# An antibody Fv against a bacterial four-helix bundle protein

A glutamate near the start of the target's first helix offers its charge to three side chains of the antibody's heavy chain. The target is a bacterial four-helix bundle protein, and the binder is an Fv made of VH and VL. All structures here are computed, and every change in binding is a prediction rather than a measurement.

Target: MKITRFEDIEAWQEARKLVNMIYDAINGSEKFQRDYRLVNQIQGAAVSSMSNIAEGFSRRSNNEFIQFLFISKSSVAEVQSQLYVALDQNYISKETFEQIFNQAETVSKLDSGFIKYLQSQPNKLNKLNKHKSPNKLNKPKQLKQPK

Starting Fv: VH: DVQLQESGPSLVKPSQTLSLTCSVTGDSFGYLSWSWIRKFPGNRLEYMGYVTVGDNASYNPSLKSRISITRDTSKNQYYLDLNSVTTEDTATYYCANLSINYWGQGTLVTVSA VL: DIVLTQSPATLSVTPGNSVSLSCRASQSVGDFLHWYQQKSHESPRLLIKFANSLQSGIPSRFSGSGSGTDFTLSINSVETEDFGMYFCQQDLVFPNTFGGGTKLEIK

This is the structural model for those sequences.
Amino acid sequence: MKITRFEDIEAWQEARKLVNMIYDAINGSEKFQRDYRLVNQIQGAAVSSMSNIAEGFSRRSNNEFIQFLFISKSSVAEVQSQLYVALDQNYISKETFEQIFNQAETVSKLDSGFIKYLQSQPNKLNKLNKHKSPNKLNKPKQLKQPK
Amino acid sequence: DVQLQESGPSLVKPSQTLSLTCSVTGDSFGYLSWSWIRKFPGNRLEYMGYVTVGDNASYNPSLKSRISITRDTSKNQYYLDLNSVTTEDTATYYCANLSINYWGQGTLVTVSA
Amino acid sequence: DIVLTQSPATLSVTPGNSVSLSCRASQSVGDFLHWYQQKSHESPRLLIKFANSLQSGIPSRFSGSGSGTDFTLSINSVETEDFGMYFCQQDLVFPNTFGGGTKLEIK
């Protein structure tokens, strides 16, 4: 089983959930909807967290993919910062804030895990996605104790 | 293809730590998250948590103080440690990745004195 | 946690008849609602992903519908191999949660 499409990437799947949660929160609050600047910024950051993973997948090298995953992480942090504004203005409940913030944290953890994986795989050239395009790039525990 | 197999004791005494191993064989990519899920008598399923390749873990809040999920990349193994078990922890334990629909066969763990 | 309530708990059906299984979420999960079948002594088997996307190798008599909070799994012309437990599962909000299940049994 291989990643042959960006939709197979767990970080992308969780970023998609983050995007849905952001849009649902906005659609559920007329006060939020009327804050056009915040809406535009937080939707843009959420979508960027998702789209940068897909763009990184299309790149030729692991090093390029890593760069896009860091951009995805940065976009996730931007979402998290902007959620505090939505909370403080009472656009979203504390329960909604925590749910979305934790989803953002999940995306960040998966991005970090994927970066770490790609860093451990030097010279992983495209052998790779011939089902998509000849120019497409290939992509990216513990011990337990007695008692 | 990826195959998952749980292993560990089938009987654990109350107050001890339940420790299970998930062995991943076949084409493991190392970037997947691996989850633990359990099914209680009476067919209730509970998602316990996951660990990713970066050794980041997330746990169901209901288990947060008792659970540890870790991995050993060199062995392609992932571990569940559940501390201070009671009879209510009796369940079939599965290792899985729900995003790509891989499940182990499950292993029944009974907690009894 | 998002609670998924499945109904009915047990559904008795004569093979050849059609059935619908309900799953209701305590808050919107968008289309992040998935359906599994589990037979005795087996691991869960994914049938439907994202409310209505039939998985490869699953017979076309299975279908899913709904979004938000109300979801339905439909089985057109139930076959004997379809008897067993059916679970809905959401993965929009961590932790992932499962419904209590519907047992489909022969009438």

Numbering runs sequentially along each chain, with no antibody scheme. Binder residues carry VH or VL; unprefixed residues belong to the target.

The glutamate is E10, initially hydrogen-bonded to VH S33 and VH N97. VH Y31 lies against I3, F114 and Y117, while VL D91 forms a salt bridge with K17. Each mutant is built on and compared with the reference, the best design so far.

## The first helix and the flank at K109

VH S33Q + VH S99N + VL F32S has a strongly negative predicted effect. The original serines hydrogen-bond to E10 and Q13, and the phenylalanine covers R16, K17 and N20. The mutant cannot be placed reliably, so its contacts are unknown and no single mutation can be blamed.

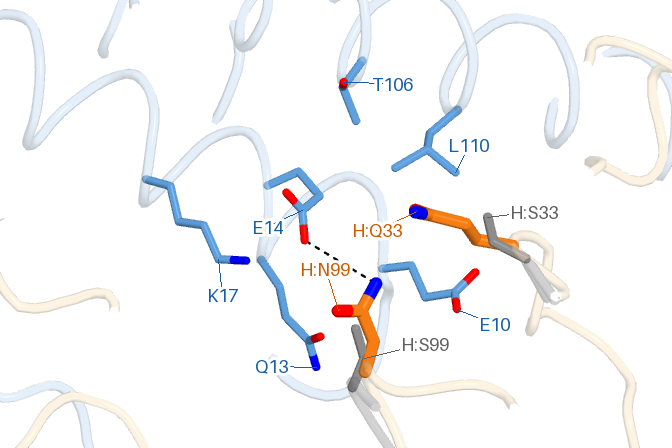
VH S33Q and VH S99N near E10, Q13, E14 and K17, with old side chains gray, new ones orange and target residues blue. Only one of the repeated predictions is pictured each time, with dashes for its possible hydrogen bonds; some don't hold up in repeat predictions, and the text doesn't count them.

For VH S99R, the predicted effect is large and positive. The serine made a hydrogen bond to Q13; in a shifted pose, the arginine lies against E10 and E14 and forms salt bridges with both. These glutamates are about one helical turn apart, a spacing that likely suits a long side chain with a broad, positively charged tip. This mutant becomes the reference.

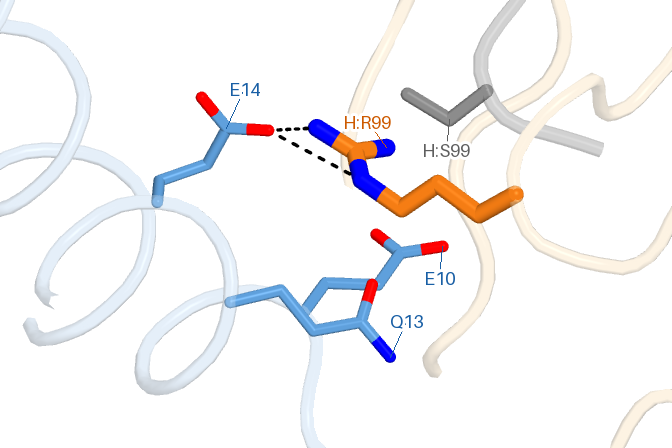
VH S99R with target residues E10, Q13 and E14.

VH N56F is predicted to be essentially neutral. The asparagine rests on K109, and the ring extends that contact to S112 and G113. Touching more of this flank brings no evident benefit, and the asparagine stays.

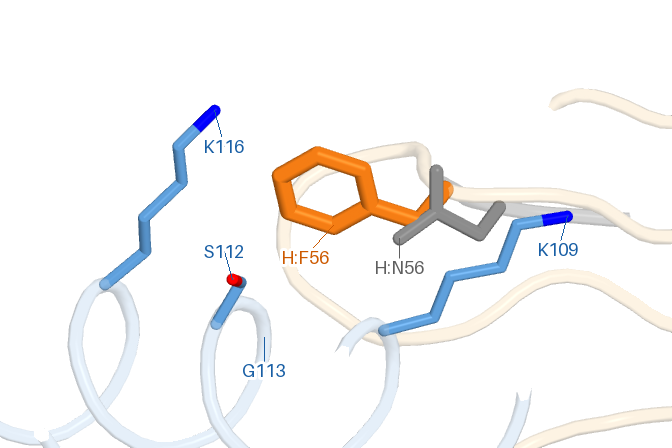
VH N56F beside K109, S112, G113 and K116.

With VH N97K, the predicted effect is strongly negative. The hydrogen bond to E10 disappears, and the lysine only grazes M1. The pose moves, and VH R99 loses its salt bridge to E10 and its packing against both glutamates. A second long cation apparently disturbs the arrangement that serves the first. The mutation is dropped.

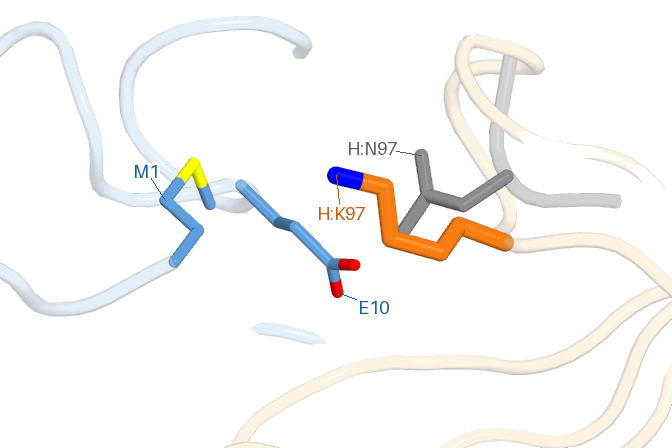
VH N97K with target residues M1 and E10.

## CDR-H1 and the target's N terminus

VH Y31W + VH L32P + VH G54S gives a large negative predicted effect. In the reference, the tyrosine hydrogen-bonds to the M1 backbone and covers I3, F114 and Y117, the leucine touches E10, and the glycine skims G113 and K116. No dependable pose emerges for the mutant. Proline might distort the loop, though it is not tested alone.

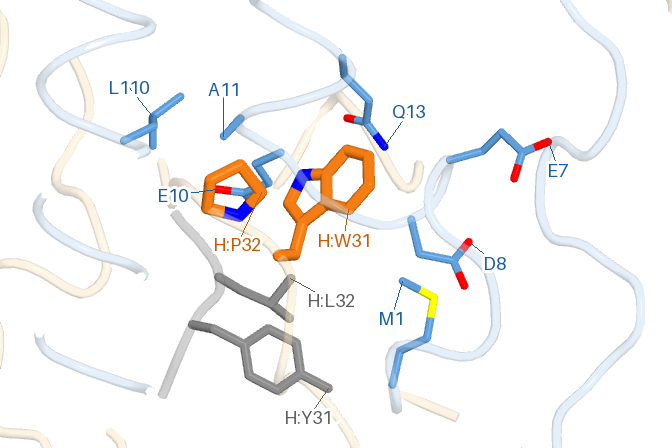
VH Y31W and VH L32P, laid onto the reference pose, near M1, E10, Q13 and L110.

The predicted effect of VH F29W + VH V53I + VH R99K is negative. The tryptophan gives up the phenylalanine's contacts with M1 and K2, while the isoleucine meets G113 and Y117 as valine did. The lysine keeps the salt bridge to E14 but loses the one to E10, and sits near the like-charged K17. The shifted pose adds a salt bridge from VH D27 to K2 and a hydrogen bond from VH N56 to the K109 backbone. Lysine seems an incomplete substitute for arginine, although the loss at the N terminus may also count.

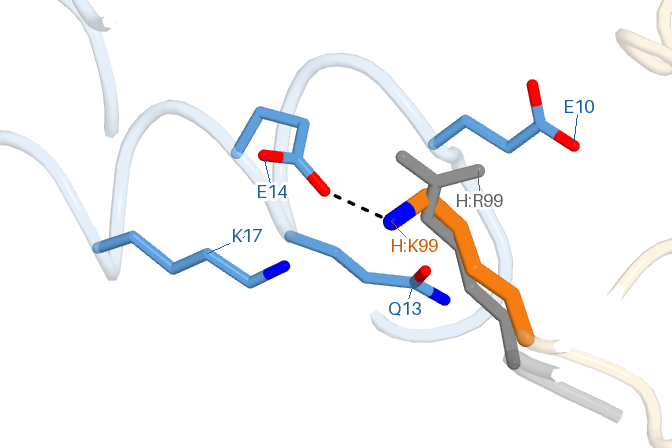
VH R99K among E10, Q13, E14 and K17.

VH F29L + VH Y31R + VH R99L has a predicted effect that is both negative and large. It removes two rings from the surface formed by M1, K2, I3, F114 and Y117, and the charge that pairs with E10 and E14. Either loss could matter, but the mutant's placement is too uncertain to tell.

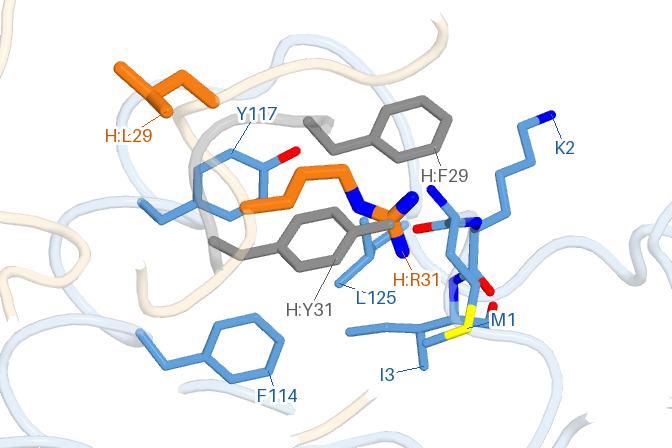
VH Y31R and VH F29L, overlaid on the reference pose, with M1, K2, I3, F114 and Y117.

For VH L32E + VH S33N + VH G54L, the prediction is strongly negative, again without a trustworthy pose. The first two mutations replace residues that touch E10. An acid so close to that glutamate could be repelled, but the three mutations cannot be separated.

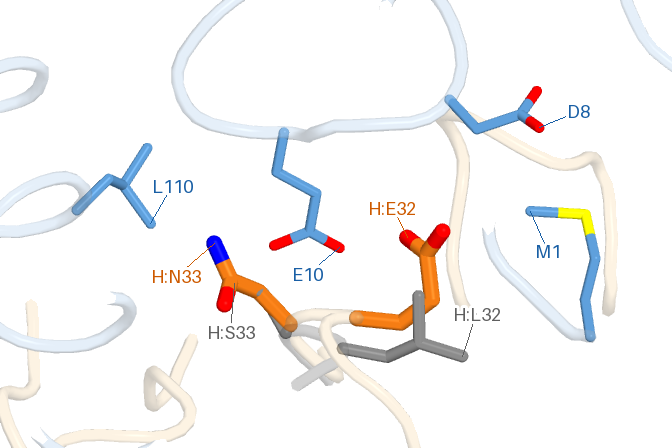
VH S33N and VH L32E, placed on the reference pose, near M1, D8, E10 and L110.

VH Y31I + VH L32G + VH S33T produces a large negative predicted effect. The isoleucine still meets I3, F114 and Y117 but lacks the hydrogen bond to M1. The threonine preserves the bonds to E10, while the glycine loses most of the leucine's contact there. As the pose shifts, VH N97 lets go of E10 and VH R99 stops packing against E14. New polar contacts with M1, K109 and R16 apparently do not make up for this. The reference still differs from the start only by VH S99R.

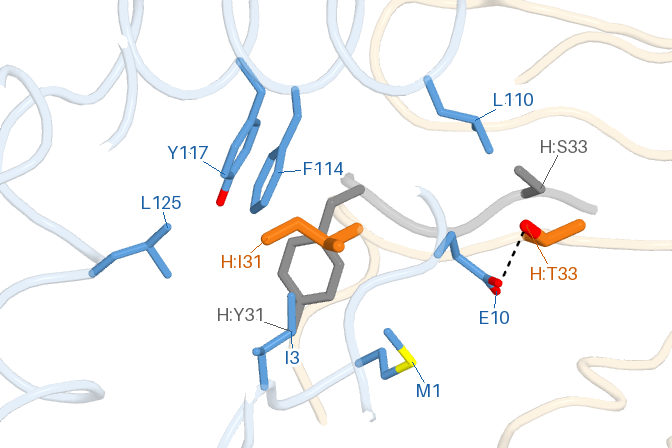
VH Y31I and VH S33T with M1, I3, E10, F114 and Y117.

## CDR-H2, its neighbours and the VL edge

The predicted effect of VH Y50L + VH G54L + VH I100G is strongly negative. VH 50 loses its faint contact with T106, the leucine at VH 54 reaches S112, and the glycine at VH 100 gives up most of the packing on M1. In the altered pose, VH R99 parts from E10 and VH Y31 loses its bond to M1. These losses plausibly outweigh new links from VH Y102 to M1 and VL D31 to R16.

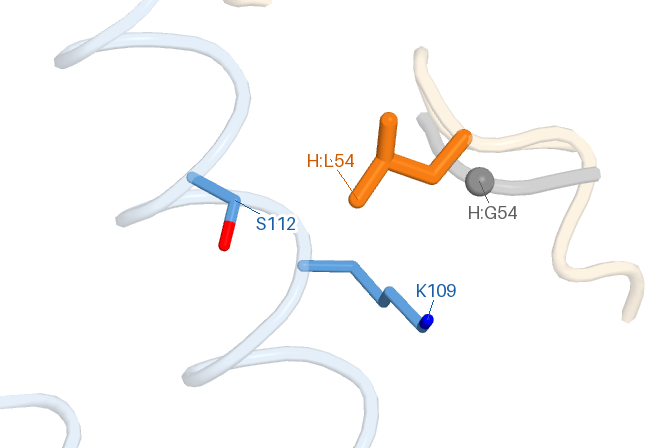
VH G54L near K109 and S112, with the old binder laid onto the new pose.

VH Y31F + VL S28E + VL V93Q also has a large negative predicted effect. The phenylalanine keeps the packing on I3, F114 and Y117 but has no hydroxyl to bond with M1. VL 28 stays clear of the target, and VL 93 still touches Q99. Only that one hydrogen bond is visibly lost, so the contacts do not readily explain the size of the drop.

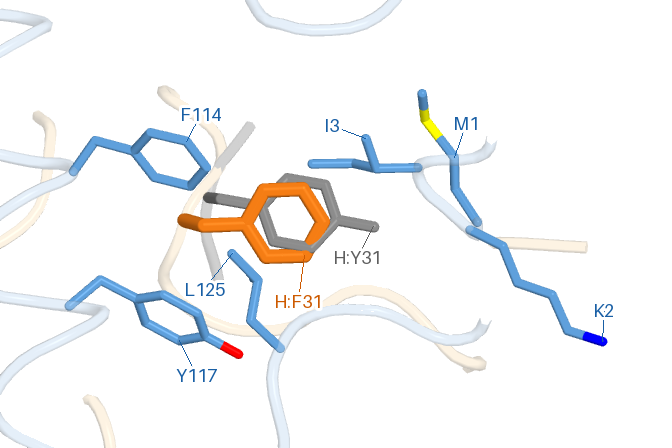
VH Y31F with M1, K2, I3, F114 and Y117.

With VH S33R + VH G54S + VL D31H, the predicted effect is heavily negative. The new arginine keeps the backbone bond to E10 and forms salt bridges with E10 and E14. The serine touches K116, and VL 31 makes no lasting contact before or after. The pose changes, however, and VH R99 moves against Q13, losing its E10 bridge and E14 packing. The two arginines may be competing for the same acids. None of these mutations is kept.

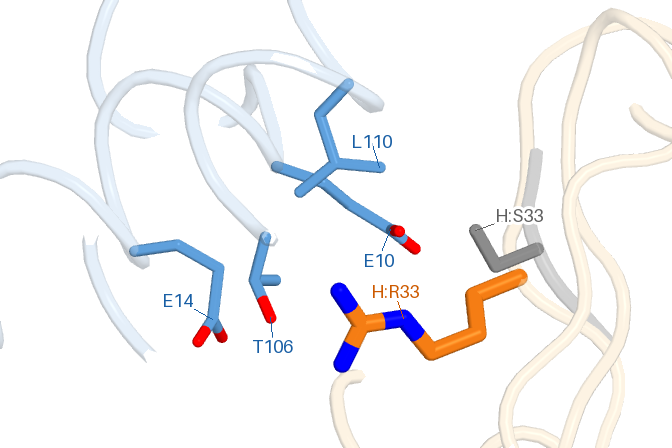
VH S33R with E10, E14, T106 and L110.

## The CDR1 loops at either side of the site

VH Y31I + VH V53I + VL G30I has a positive predicted effect. VL I30 lies against N20 and D24, where glycine had no stable contact, and VH I53 keeps G113 and Y117. VH I31 leaves the tyrosine's patch and only brushes E10. In the new pose, VH F29 moves onto Y117 and K124, and the VH L32 backbone bonds to E10. Both VH mutations appeared earlier in unfavorable combinations, so VL G30I is a tempting explanation, but it is not isolated. All three enter the reference.

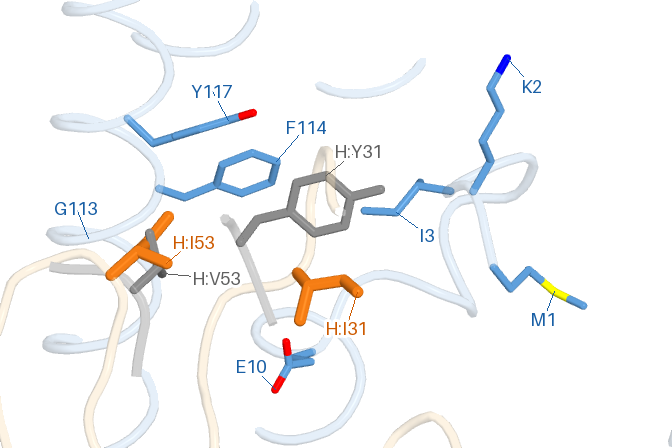
VH Y31I and VH V53I with I3, E10, G113, F114 and Y117.

For VH F29W + VH L32F + VL V93I, the predicted effect is negative. The tryptophan trades K124 for I3, F57 and F114 while keeping Y117. The phenylalanine at VH 32 retains the backbone bond to E10 and the contact with F114, but packs on Y117 in place of E10 and L110. VL 93 still meets Q99, though VL Q27 loses its hydrogen bond there. Two larger rings may crowd the same patch, and the reference stands.

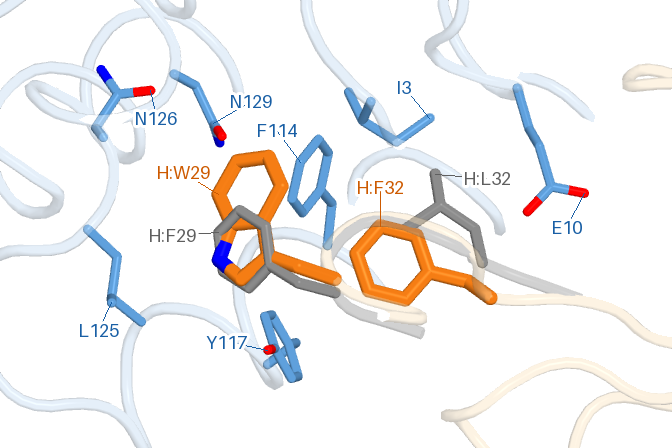
VH F29W and VH L32F near I3, E10, F114 and Y117.

VH G26Q + VH S28D + VL F32Y yields a positive predicted effect. Both VH positions previously lacked persistent contacts. Now the glutamine hydrogen-bonds to the M1 backbone and the aspartate to the K2 backbone, and both pack against the N terminus. The tyrosine keeps the ring's contacts with K17 and N20 and adds a hydrogen bond to N20.

The pose adjusts, bringing VH I31 onto I3 and Y117 and VH I53 onto F114. Meanwhile VH F29 leaves Y117 and K124, and VH L32 loses its backbone bond to E10. The added hydrogen bonds plausibly help, but the credit belongs to the set, which is carried forward.

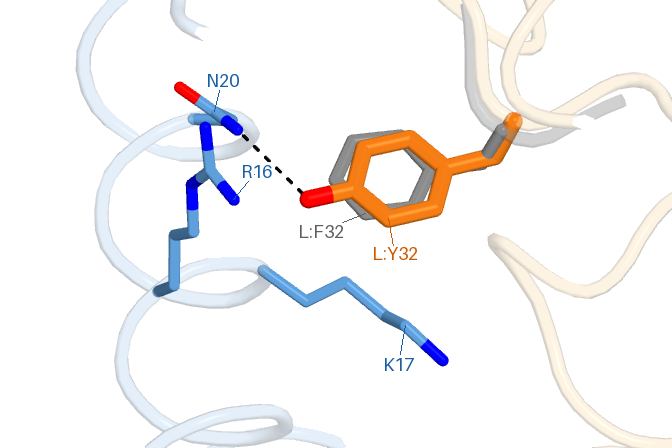
VL F32Y with R16, K17 and N20.

## What the target wants

The best design combines VH G26Q + VH S28D + VH Y31I + VH V53I + VH S99R + VL G30I + VL F32Y. Its modelled interface is confident, and its predicted binding is far better than that of the starting Fv.

Final Fv: VH: DVQLQESGPSLVKPSQTLSLTCSVTQDDFGILSWSWIRKFPGNRLEYMGYVTIGDNASYNPSLKSRISITRDTSKNQYYLDLNSVTTEDTATYYCANLRINYWGQGTLVTVSA VL: DIVLTQSPATLSVTPGNSVSLSCRASQSVIDYLHWYQQKSHESPRLLIKFANSLQSGIPSRFSGSGSGTDFTLSINSVETEDFGMYFCQQDLVFPNTFGGGTKLEIK

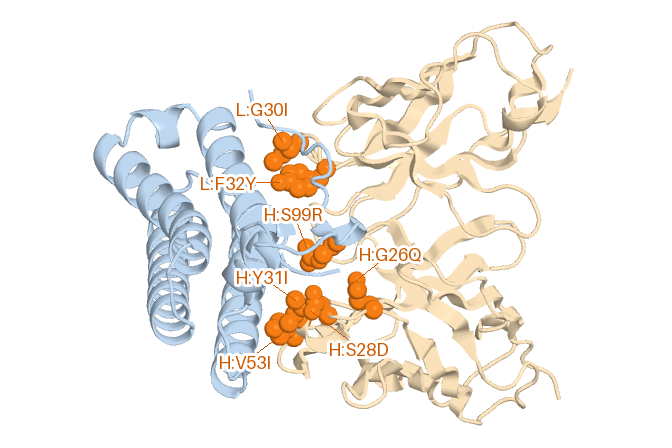
The final complex, with the target pale blue, the binder pale orange and side chains that differ from the start as orange spheres.

The predictions most clearly favor arginine at VH 99, bridging E10 and E14; it is the only gain traced to a single mutation. Beside it, they favor keeping the small serine at VH 33 bonded to E10.

With less certainty about each position, they favor hydrophobic side chains at VH 31 and VH 53 against I3, F114 and Y117. At the N terminus, they favor polar partners for the backbone at VH 26 and VH 28, with VH I100 against M1. On the VL side, the preferred design has isoleucine at 30 against N20 and D24, and tyrosine at 32 bonded to N20. VL D91 and VL L92 stay on K17, and VL Q27 and VL V93 on Q99.

The predictions argue against lysine at VH 97 and, from combined mutants, against a second arginine at VH 33, tryptophan at VH 29 or replacing the glycine at VH 54. Extra contact is not enough by itself: every mutant that loses the salt bridge between VH 99 and E10 is predicted to bind less well, whatever it gains elsewhere.